Interviewer: An arginine on a helix near the start of our target carries the site's most conspicuous positive charge. The target is the carrier domain of the nonribosomal peptide synthetase agiA from Aspergillus flavus, and the binder is a nanobody, with both chains numbered sequentially.

The target sequence is: LPESPAERLLVATCANILGTTLHAVSMDSTFIALGGNSLLAMRLLAALRQEGMNCSLRDLLTPMTLGDVARAMSPSS

The starting nanobody is: QVQLQESGGGLVQAGGSLRLSCAASGSISSTAFYTWYRQAPGKQREWVATMDYDGDTIYASSVEGRFTLSRDNAKNTVYLQMNSLKPEDTAVYYCNLNQGLTQYWGQGTQVTVSS

Modelled complex:
């Protein structure tokens, strides 16, 4: 389950962008395994940036878990 | 095509409660997500809470345990119950509806929490 502020934002935003439910977005899953692709990753980045968080496109398109993605996210300046 | 109307904002003393409503009208999808955001003057917009189309909710850490998001499907309305309010909760609260990757926003309702 998401615990940190970054994990919570990522779950909410991923579920929304991917068109799936909150419980389907596991911190142990990868963005790609949940049905993500490069277009959806760009939309996710834009949405996260609007909420003051940066995420790398590379992290989303590699086999990196969402938990690890959340740990790598940083505040937008 | 979709319009959102927030209501329920106002002035309240710290420790008090308010209930915000977001009434949606128009062509609302069964897969719509509702999200509350808030923005204080001079600050970046902050995500508050999201409800998915199955009614499951997730909250920002700063409000979890104090705020509760619920909905009335018959009225196409979501509610944000805000308890134990703090001055830091002072902001304009915006309702957002996302469907088919299209976002709709309300005009916002002011919440002011005095110390």
């Amino acid at each position: 389950l998401p615990e940190s502020p970054a994990e919570r934002l990522l779950v909410a935003t991923c579920a929304n962008i991917l068109g799936t439910t909150l419980h389907a977005v596991s911190m142990d899953s990868t963005f790609i395994a949940l049905g993500g692709n490069s277009l959806l990753a760009m939309r996710l980045l834009a949405a996260l940036r609007q909420e003051g968080m940066n995420c790398s496109l590379r992290d989303l398109l590699t086999p990196m878990t969402l938990g690890d993605v959340a740990r790598a996210m940083s505040p937008s300046s | 095509q979709v319009q959102l109307q927030e209501s329920g904002g106002g002035l309240v003393q710290a420790g008090g409660s308010l209930r915000l409503s977001c009434a949606a009208s128009g062509s609302i999808s069964s897969t719509a997500f509702y999200t509350w955001y808030r923005q204080a003057p001079g600050k970046q917009r902050e995500w508050v809470a999201t409800m998915d189309y199955d009614g499951d909710t997730i909250y920002a850490s700063s409000v979890e345990g104090r705020f509760t998001l619920s909905r009335d499907n018959a009225k196409n309305t979501v509610y944000l119950q805000m308890n134990s309010l703090k001055p830091e909760d002072t902001a304009v609260y915006y309702c957002n509806l996302n469907q088919g990757l299209t976002q709709y926003w309300g005009q916002g309702t002011q919440v002011t929490v005095s110390s």

How do they meet?

Designer: All structures and outcomes here are computed, so they are plausible but untested. That arginine, target R8, forms a salt bridge with binder E64. The binder's framework also pairs R45 with target E51 and lays W47 against target R8, L9 and A12. CDR1 meets target A15 and N16, CDR2 runs along the target's T20 to L22, and CDR3 reaches target N16 and R43. Each design is compared with the reference, the best so far, initially this starting nanobody.

Interviewer: What do the binder edits F33A, T50V and Y59I do together?

Designer: Predicted binding is greatly reduced, with no reliable placement on the target. In the reference, F33 rests on target A15 and N16, T50 on A12, and Y59 hydrogen-bonds to R8 through backbone. Losing the ring or the threonine hydroxyl could matter, but the edits cannot be separated.

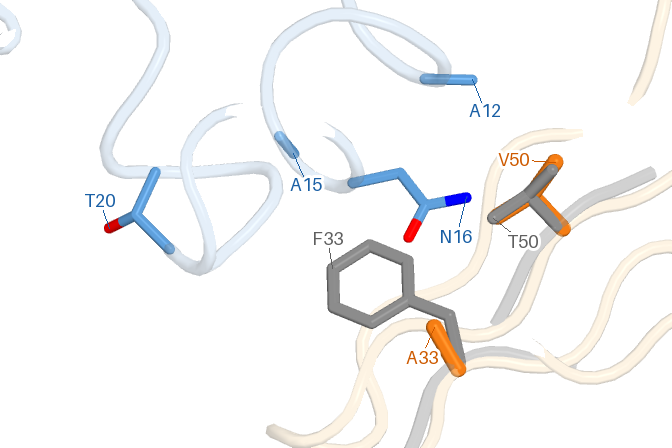
T50V and F33A laid onto the reference pose near target A12, A15 and N16, with old side chains gray, new ones orange and target residues blue. Throughout, dashed lines are the polar contacts of just the one model drawn; the description keeps to bonds found in a majority of the models.

Interviewer: And F33Y alone, in CDR1?

Designer: It is a much poorer predicted binder, and its pose is uncertain. Only a hydroxyl is added, so perhaps the space by target A15 and N16 cannot take a longer ring side chain.

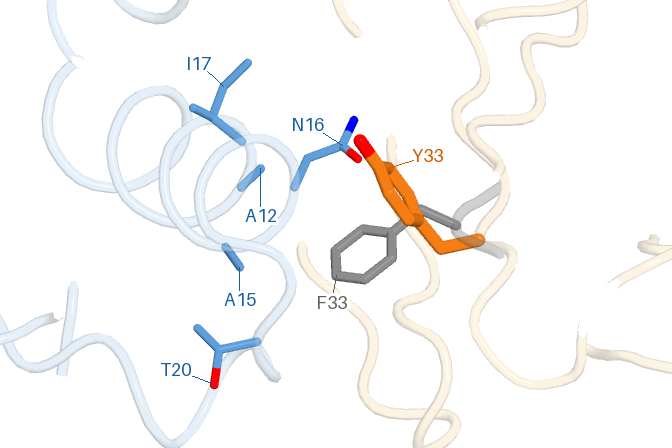
F33Y overlaid on the reference pose beside target A15, N16 and T20.

Interviewer: How about T50Y, D52M and I58Q in CDR2?

Designer: The modelled interaction gets far weaker, and no clear arrangement emerges. Tyrosine adds bulk over target A12, while methionine cannot reproduce D52's hydrogen bond to the target L22 backbone. Glutamine puts a polar group where I58 meets target R8, V11, A12 and L22. Any of these could contribute.

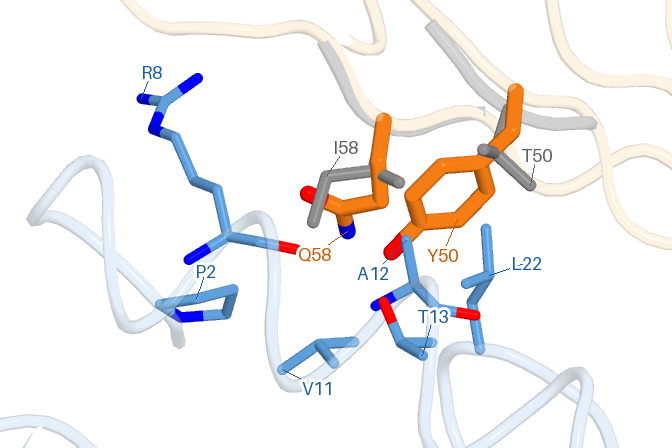
T50Y and I58Q on the reference pose near target R8, V11, A12 and L22.

Interviewer: What about D56T, also in CDR2?

Designer: That edit is predicted to weaken binding sharply, leaving the docking in doubt. D56 only grazes target L22 and H23, so its contacts do not explain the loss.

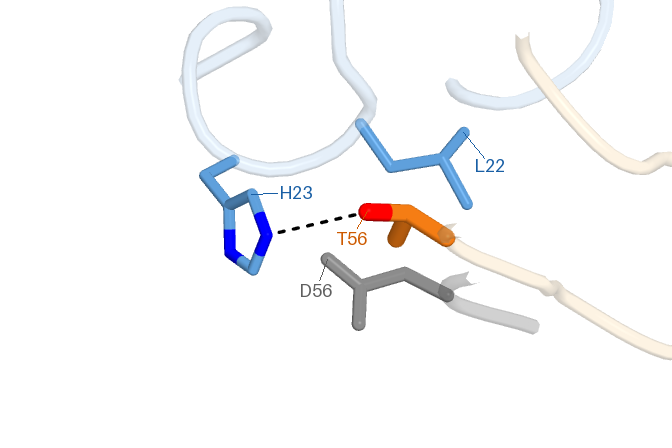
D56T beside target L22 and H23.

Interviewer: Suppose it is D56Q, with T57S and the CDR3 edit L101D?

Designer: Predicted binding is essentially unchanged. Q56 reaches target H23, packing against it and hydrogen-bonding to its side chain and backbone. S57 brushes target L22 as threonine does, and D101 replaces leucine's packing on target R43 with a salt bridge. Exposed polar contacts compete with water, which may be why they bring no net gain. The reference stays.

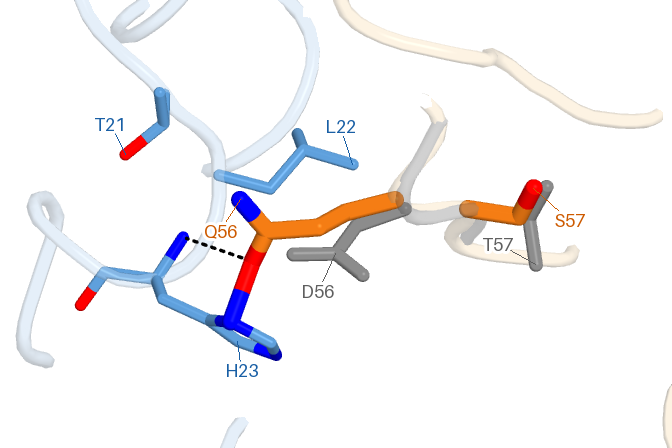
D56Q and T57S near target T21, L22 and H23.

Interviewer: Where do D52S, Y53F and L101V lead?

Designer: To a far poorer predicted binder with no settled position. Serine may be too short for D52's bond to the target L22 backbone. Y53, which lies on target T20 and T21, loses its hydroxyl, and valine has less reach toward target R43. Their separate effects are unknown.

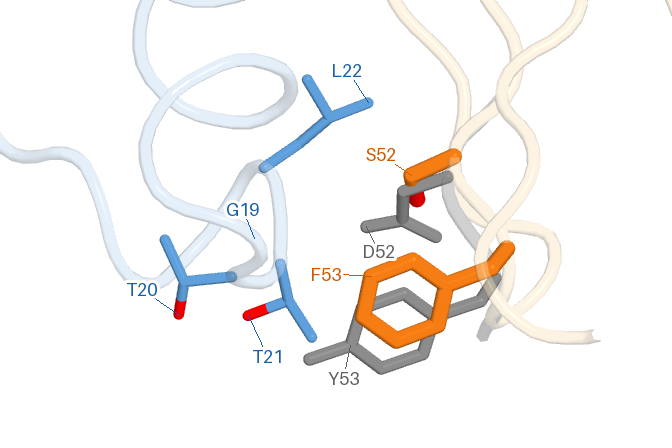
Y53F and D52S alongside target T20, T21 and L22.

Interviewer: What happens with F33W, T57N and Y59F?

Designer: Predicted binding falls steeply, and the complex is poorly defined. Tryptophan may crowd target A15 and N16, as tyrosine might. But T57, at the edge of target L22, and Y59, by target R8, change too, so the ring is only a suspect.

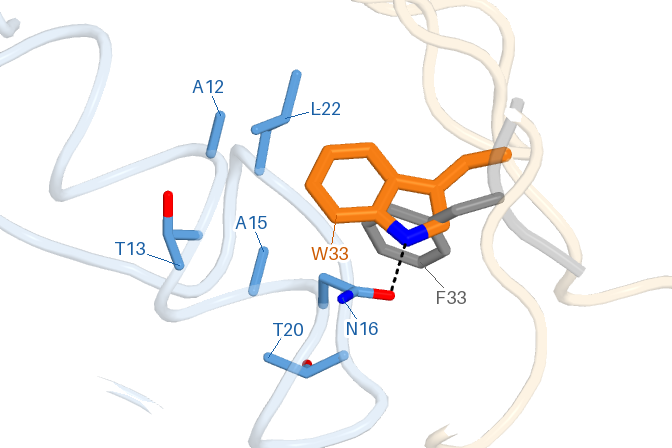
F33W near target A12, A15, N16 and T20.

Interviewer: And I58H by itself?

Designer: The modelled interaction becomes much weaker, without a trustworthy pose. I58 fills a largely nonpolar patch made by target V11, A12, L22 and the stem of R8. A flat, polar imidazole probably suits it less well than a branched hydrocarbon.

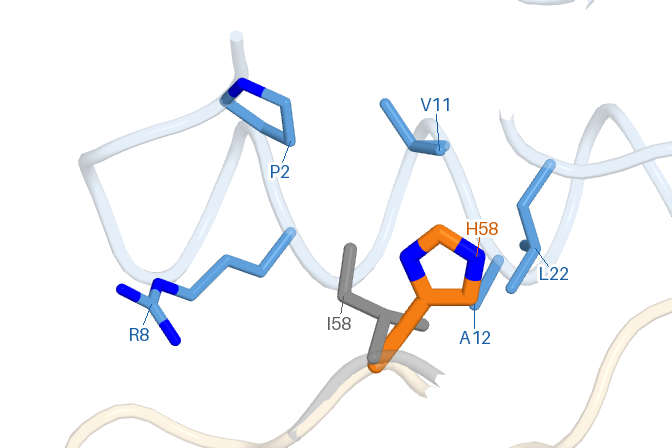
I58H superimposed on the reference pose among target R8, V11, A12 and L22.

Interviewer: How do D52M, Y53S and the CDR3 edit N98L fare?

Designer: They are predicted to weaken binding greatly, and the placement is unresolved. The group removes D52's carboxylate from target L22, Y53's ring from T20 and T21, and N98's amide from N16. No single cause stands out.

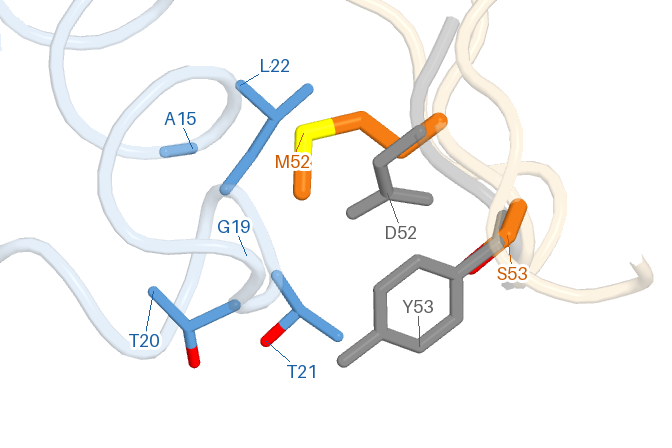
D52M and Y53S on the reference pose by target T20, T21 and L22.

Interviewer: What of D52R, D56E and L101R?

Designer: Predicted binding is heavily reduced, with no dependable fit. Arginine cannot accept a backbone hydrogen bond from target L22 as aspartate can, and R101 would bring positive charge toward target R43. Both are plausible costs, while the effect of lengthening D56 near target H23 is unclear.

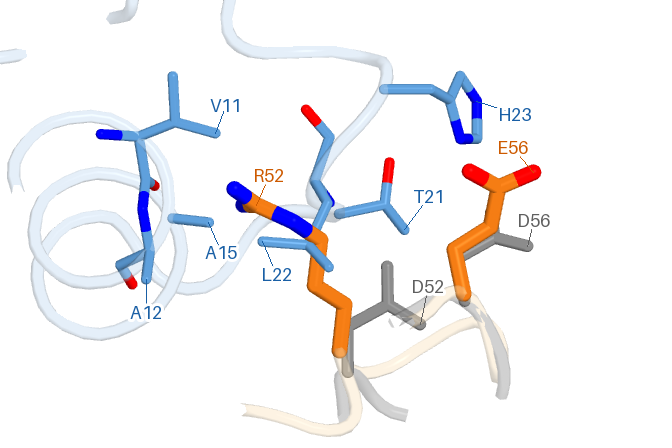
D52R and D56E laid onto the reference pose near target T21, L22 and H23.

Interviewer: And D56N on its own?

Designer: This is a much poorer predicted binder, again of uncertain orientation. Asparagine keeps the size but drops the charge. Yet the design with neutral Q56 holds level, so neither charge alone nor the slight contact with target L22 and H23 accounts for it.

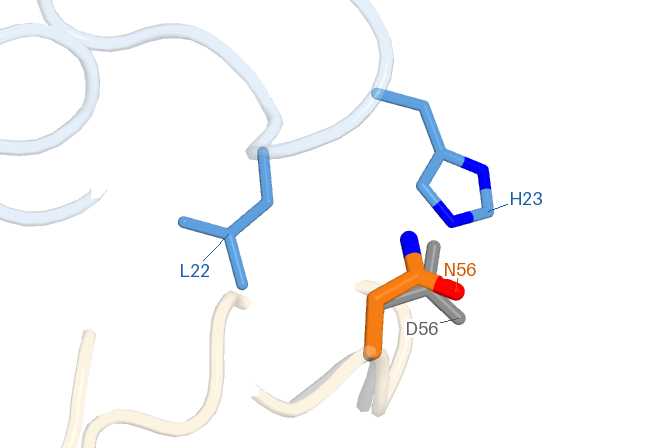
D56N next to target L22 and H23.

Interviewer: What comes of D52E, Y53R and N98Y?

Designer: The modelled interaction is plainly weaker, and its geometry is doubtful. Glutamate keeps the charge but may overshoot the target L22 backbone. R53 adds a charge by target T20 and T21, and Y98 adds bulk by target N16, so the blame cannot be assigned.

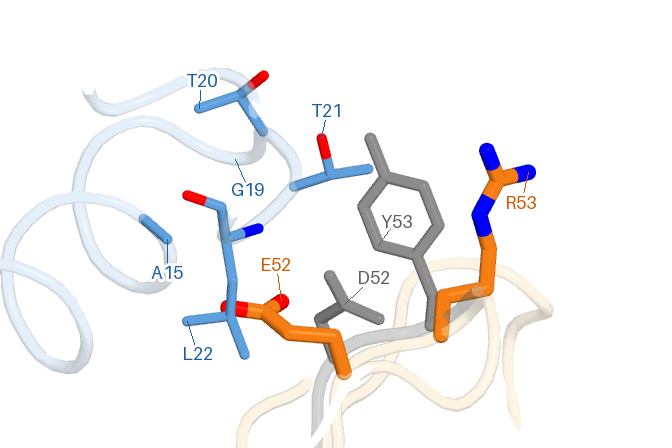
D52E and Y53R overlaid on the reference pose by target T20, T21 and L22.

Interviewer: How about T35N in CDR1, with Y53Q and Y59R?

Designer: Predicted binding is greatly improved, and this becomes the reference. T35 has no steady target contact, whereas N35 hydrogen-bonds to target N16, an amide meeting an amide. Q53 only skims target G19 to T21, where tyrosine packs more closely. R59 keeps the backbone bond to target R8.

Elsewhere, binder F33 gains packing on target T20, W47 on E51 and E64 on R8. Binder T50, D54 and N98 loosen from target A12, T21 and N16, respectively. The new hydrogen bond is an appealing explanation, but no edit is isolated.

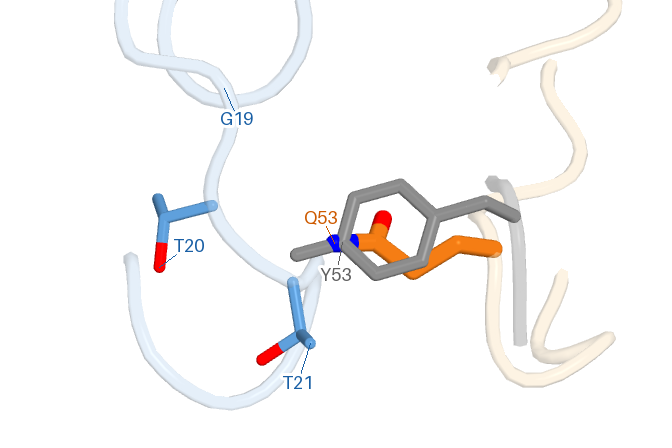
Y53Q beside target G19, T20 and T21.

Interviewer: On that background, what does F33N do?

Designer: It is predicted to strengthen binding clearly, and is carried into the reference. Phenylalanine packs on target A15, N16 and T20, while asparagine hydrogen-bonds to the backbone of A15 and T20. This junction of helix and loop seems to favor a compact polar partner over a ring. Binder Q44 also gains packing on target E51, Q53 on T21 and I58 on P2.

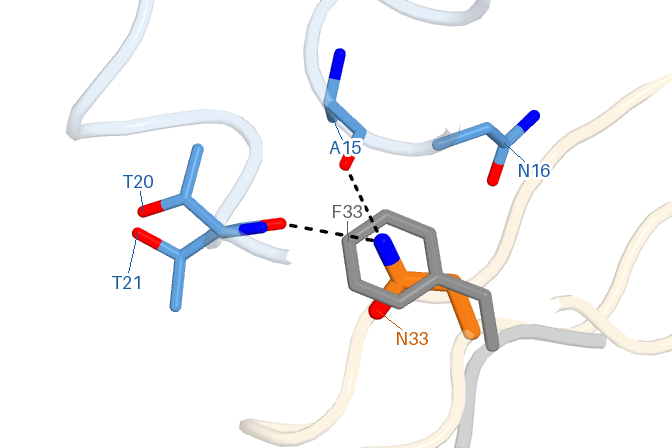
F33N near target A15, N16 and T20.

Interviewer: What about N35D, D52W and N98R?

Designer: Predicted binding drops sharply, and no convincing pose remains. D35 loses the donor group of the amide that bonds to target N16. Arginine adds length and charge where N98, in this reference, packs on N16, and tryptophan replaces the carboxylate at target L22 with a bulky ring. Each could be harmful.

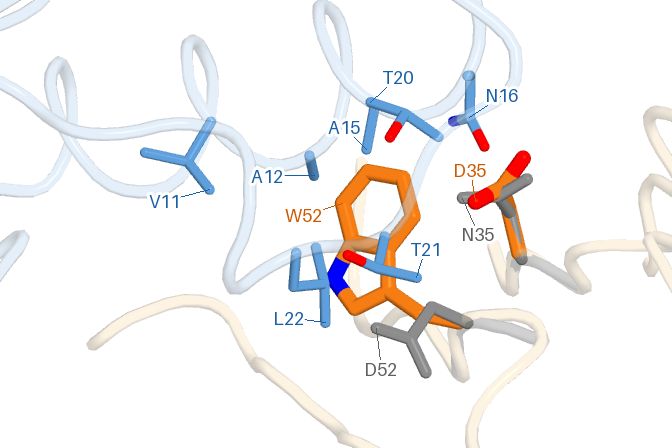
D52W and N35D on the reference pose near target N16, T21 and L22.

Interviewer: And N98L alone?

Designer: The modelled interaction gets much weaker. Leucine still packs on target N16 and adds I17, while binder Q44 loses its packing on target E51. Those contacts hardly explain so large a loss, though the polar surroundings of N16 may prefer an amide.

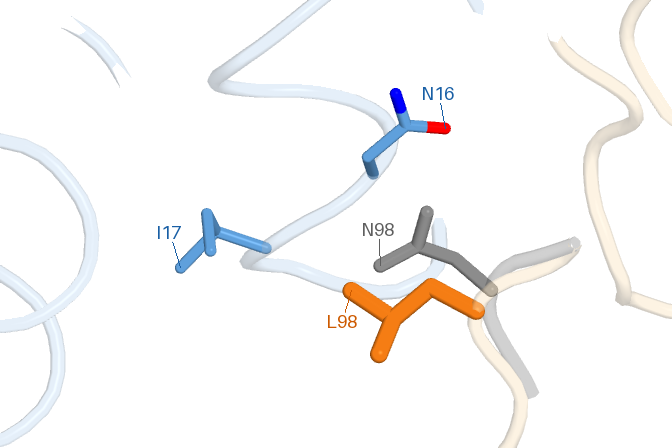
N98L beside target N16 and I17.

Interviewer: What does T50E do?

Designer: It gives a far poorer predicted binder that cannot be placed reliably. T50 now only brushes target A12, N16 and L22. Glutamate may push a long, charged side chain into a confined space with no positive partner.

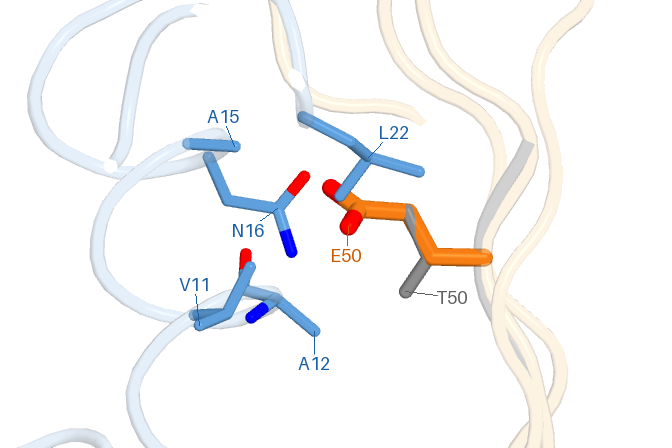
T50E superimposed on the reference pose near target A12, N16 and L22.

Interviewer: And D52P, T57N and N98S?

Designer: Predicted binding is greatly reduced, with an ambiguous pose. Proline removes the side-chain bond to target L22 and may reshape CDR2. T57N alters a marginal contact with L22, and serine has less reach toward target N16. Their shares cannot be told apart.

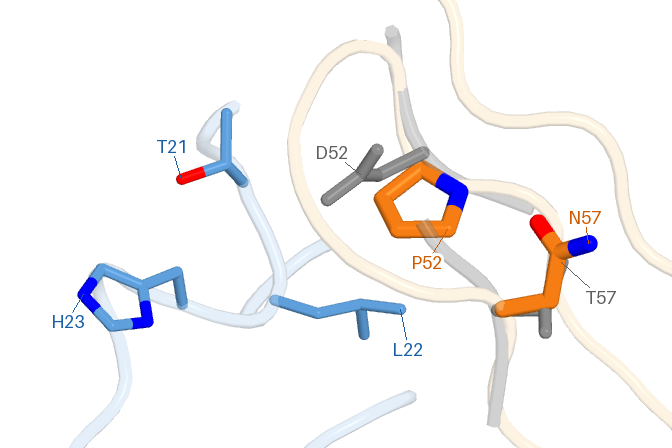
D52P and T57N laid onto the reference pose by target T21, L22 and H23.

Interviewer: Which design comes out best overall?

Designer: The one carrying F33N, T35N, Y53Q and Y59R. It is a far better predicted binder than the start, with a confidently modelled interface.

Its sequence is: QVQLQESGGGLVQAGGSLRLSCAASGSISSTANYNWYRQAPGKQREWVATMDQDGDTIRASSVEGRFTLSRDNAKNTVYLQMNSLKPEDTAVYYCNLNQGLTQYWGQGTQVTVSS

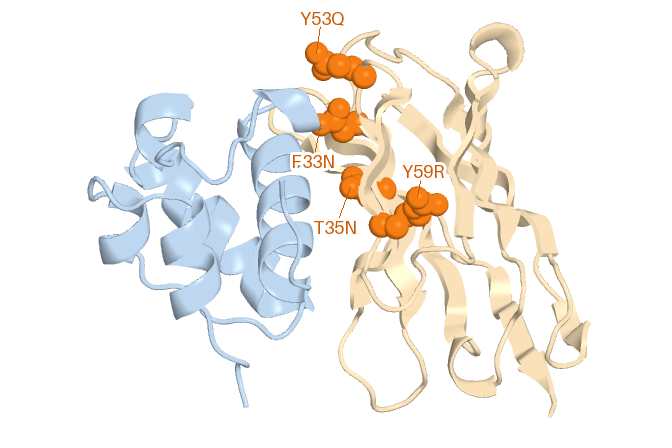
The whole final complex, with the target pale blue, the binder pale orange and side chains that differ from the start as orange spheres.

Interviewer: So what does this target want from a binder?

Designer: The predictions favor compact amides around target A15, N16 and T20, supplied by binder N33, N35 and N98. They favor branched, nonpolar I58 against target V11 and L22, and a small residue at binder position 50. D52 bonds to the target L22 backbone, and every design replacing it loses predicted binding, though always alongside other edits.

The framework, whose contacts here are not probed by edits, supplies E64 for target R8 and R45 for target E51. Aromatic Y37 and W47 pack nearby, and Q44 bonds to the backbone of target R49 and Q50.

On the binder, the predictions argue against a larger ring at 33, glutamate at 50, threonine or asparagine at 56, histidine at 58 and leucine at 98. They favor short side chains matched to the target's backbone and amide groups, while added contacts at the rim, by target H23 and R43, show no net predicted benefit.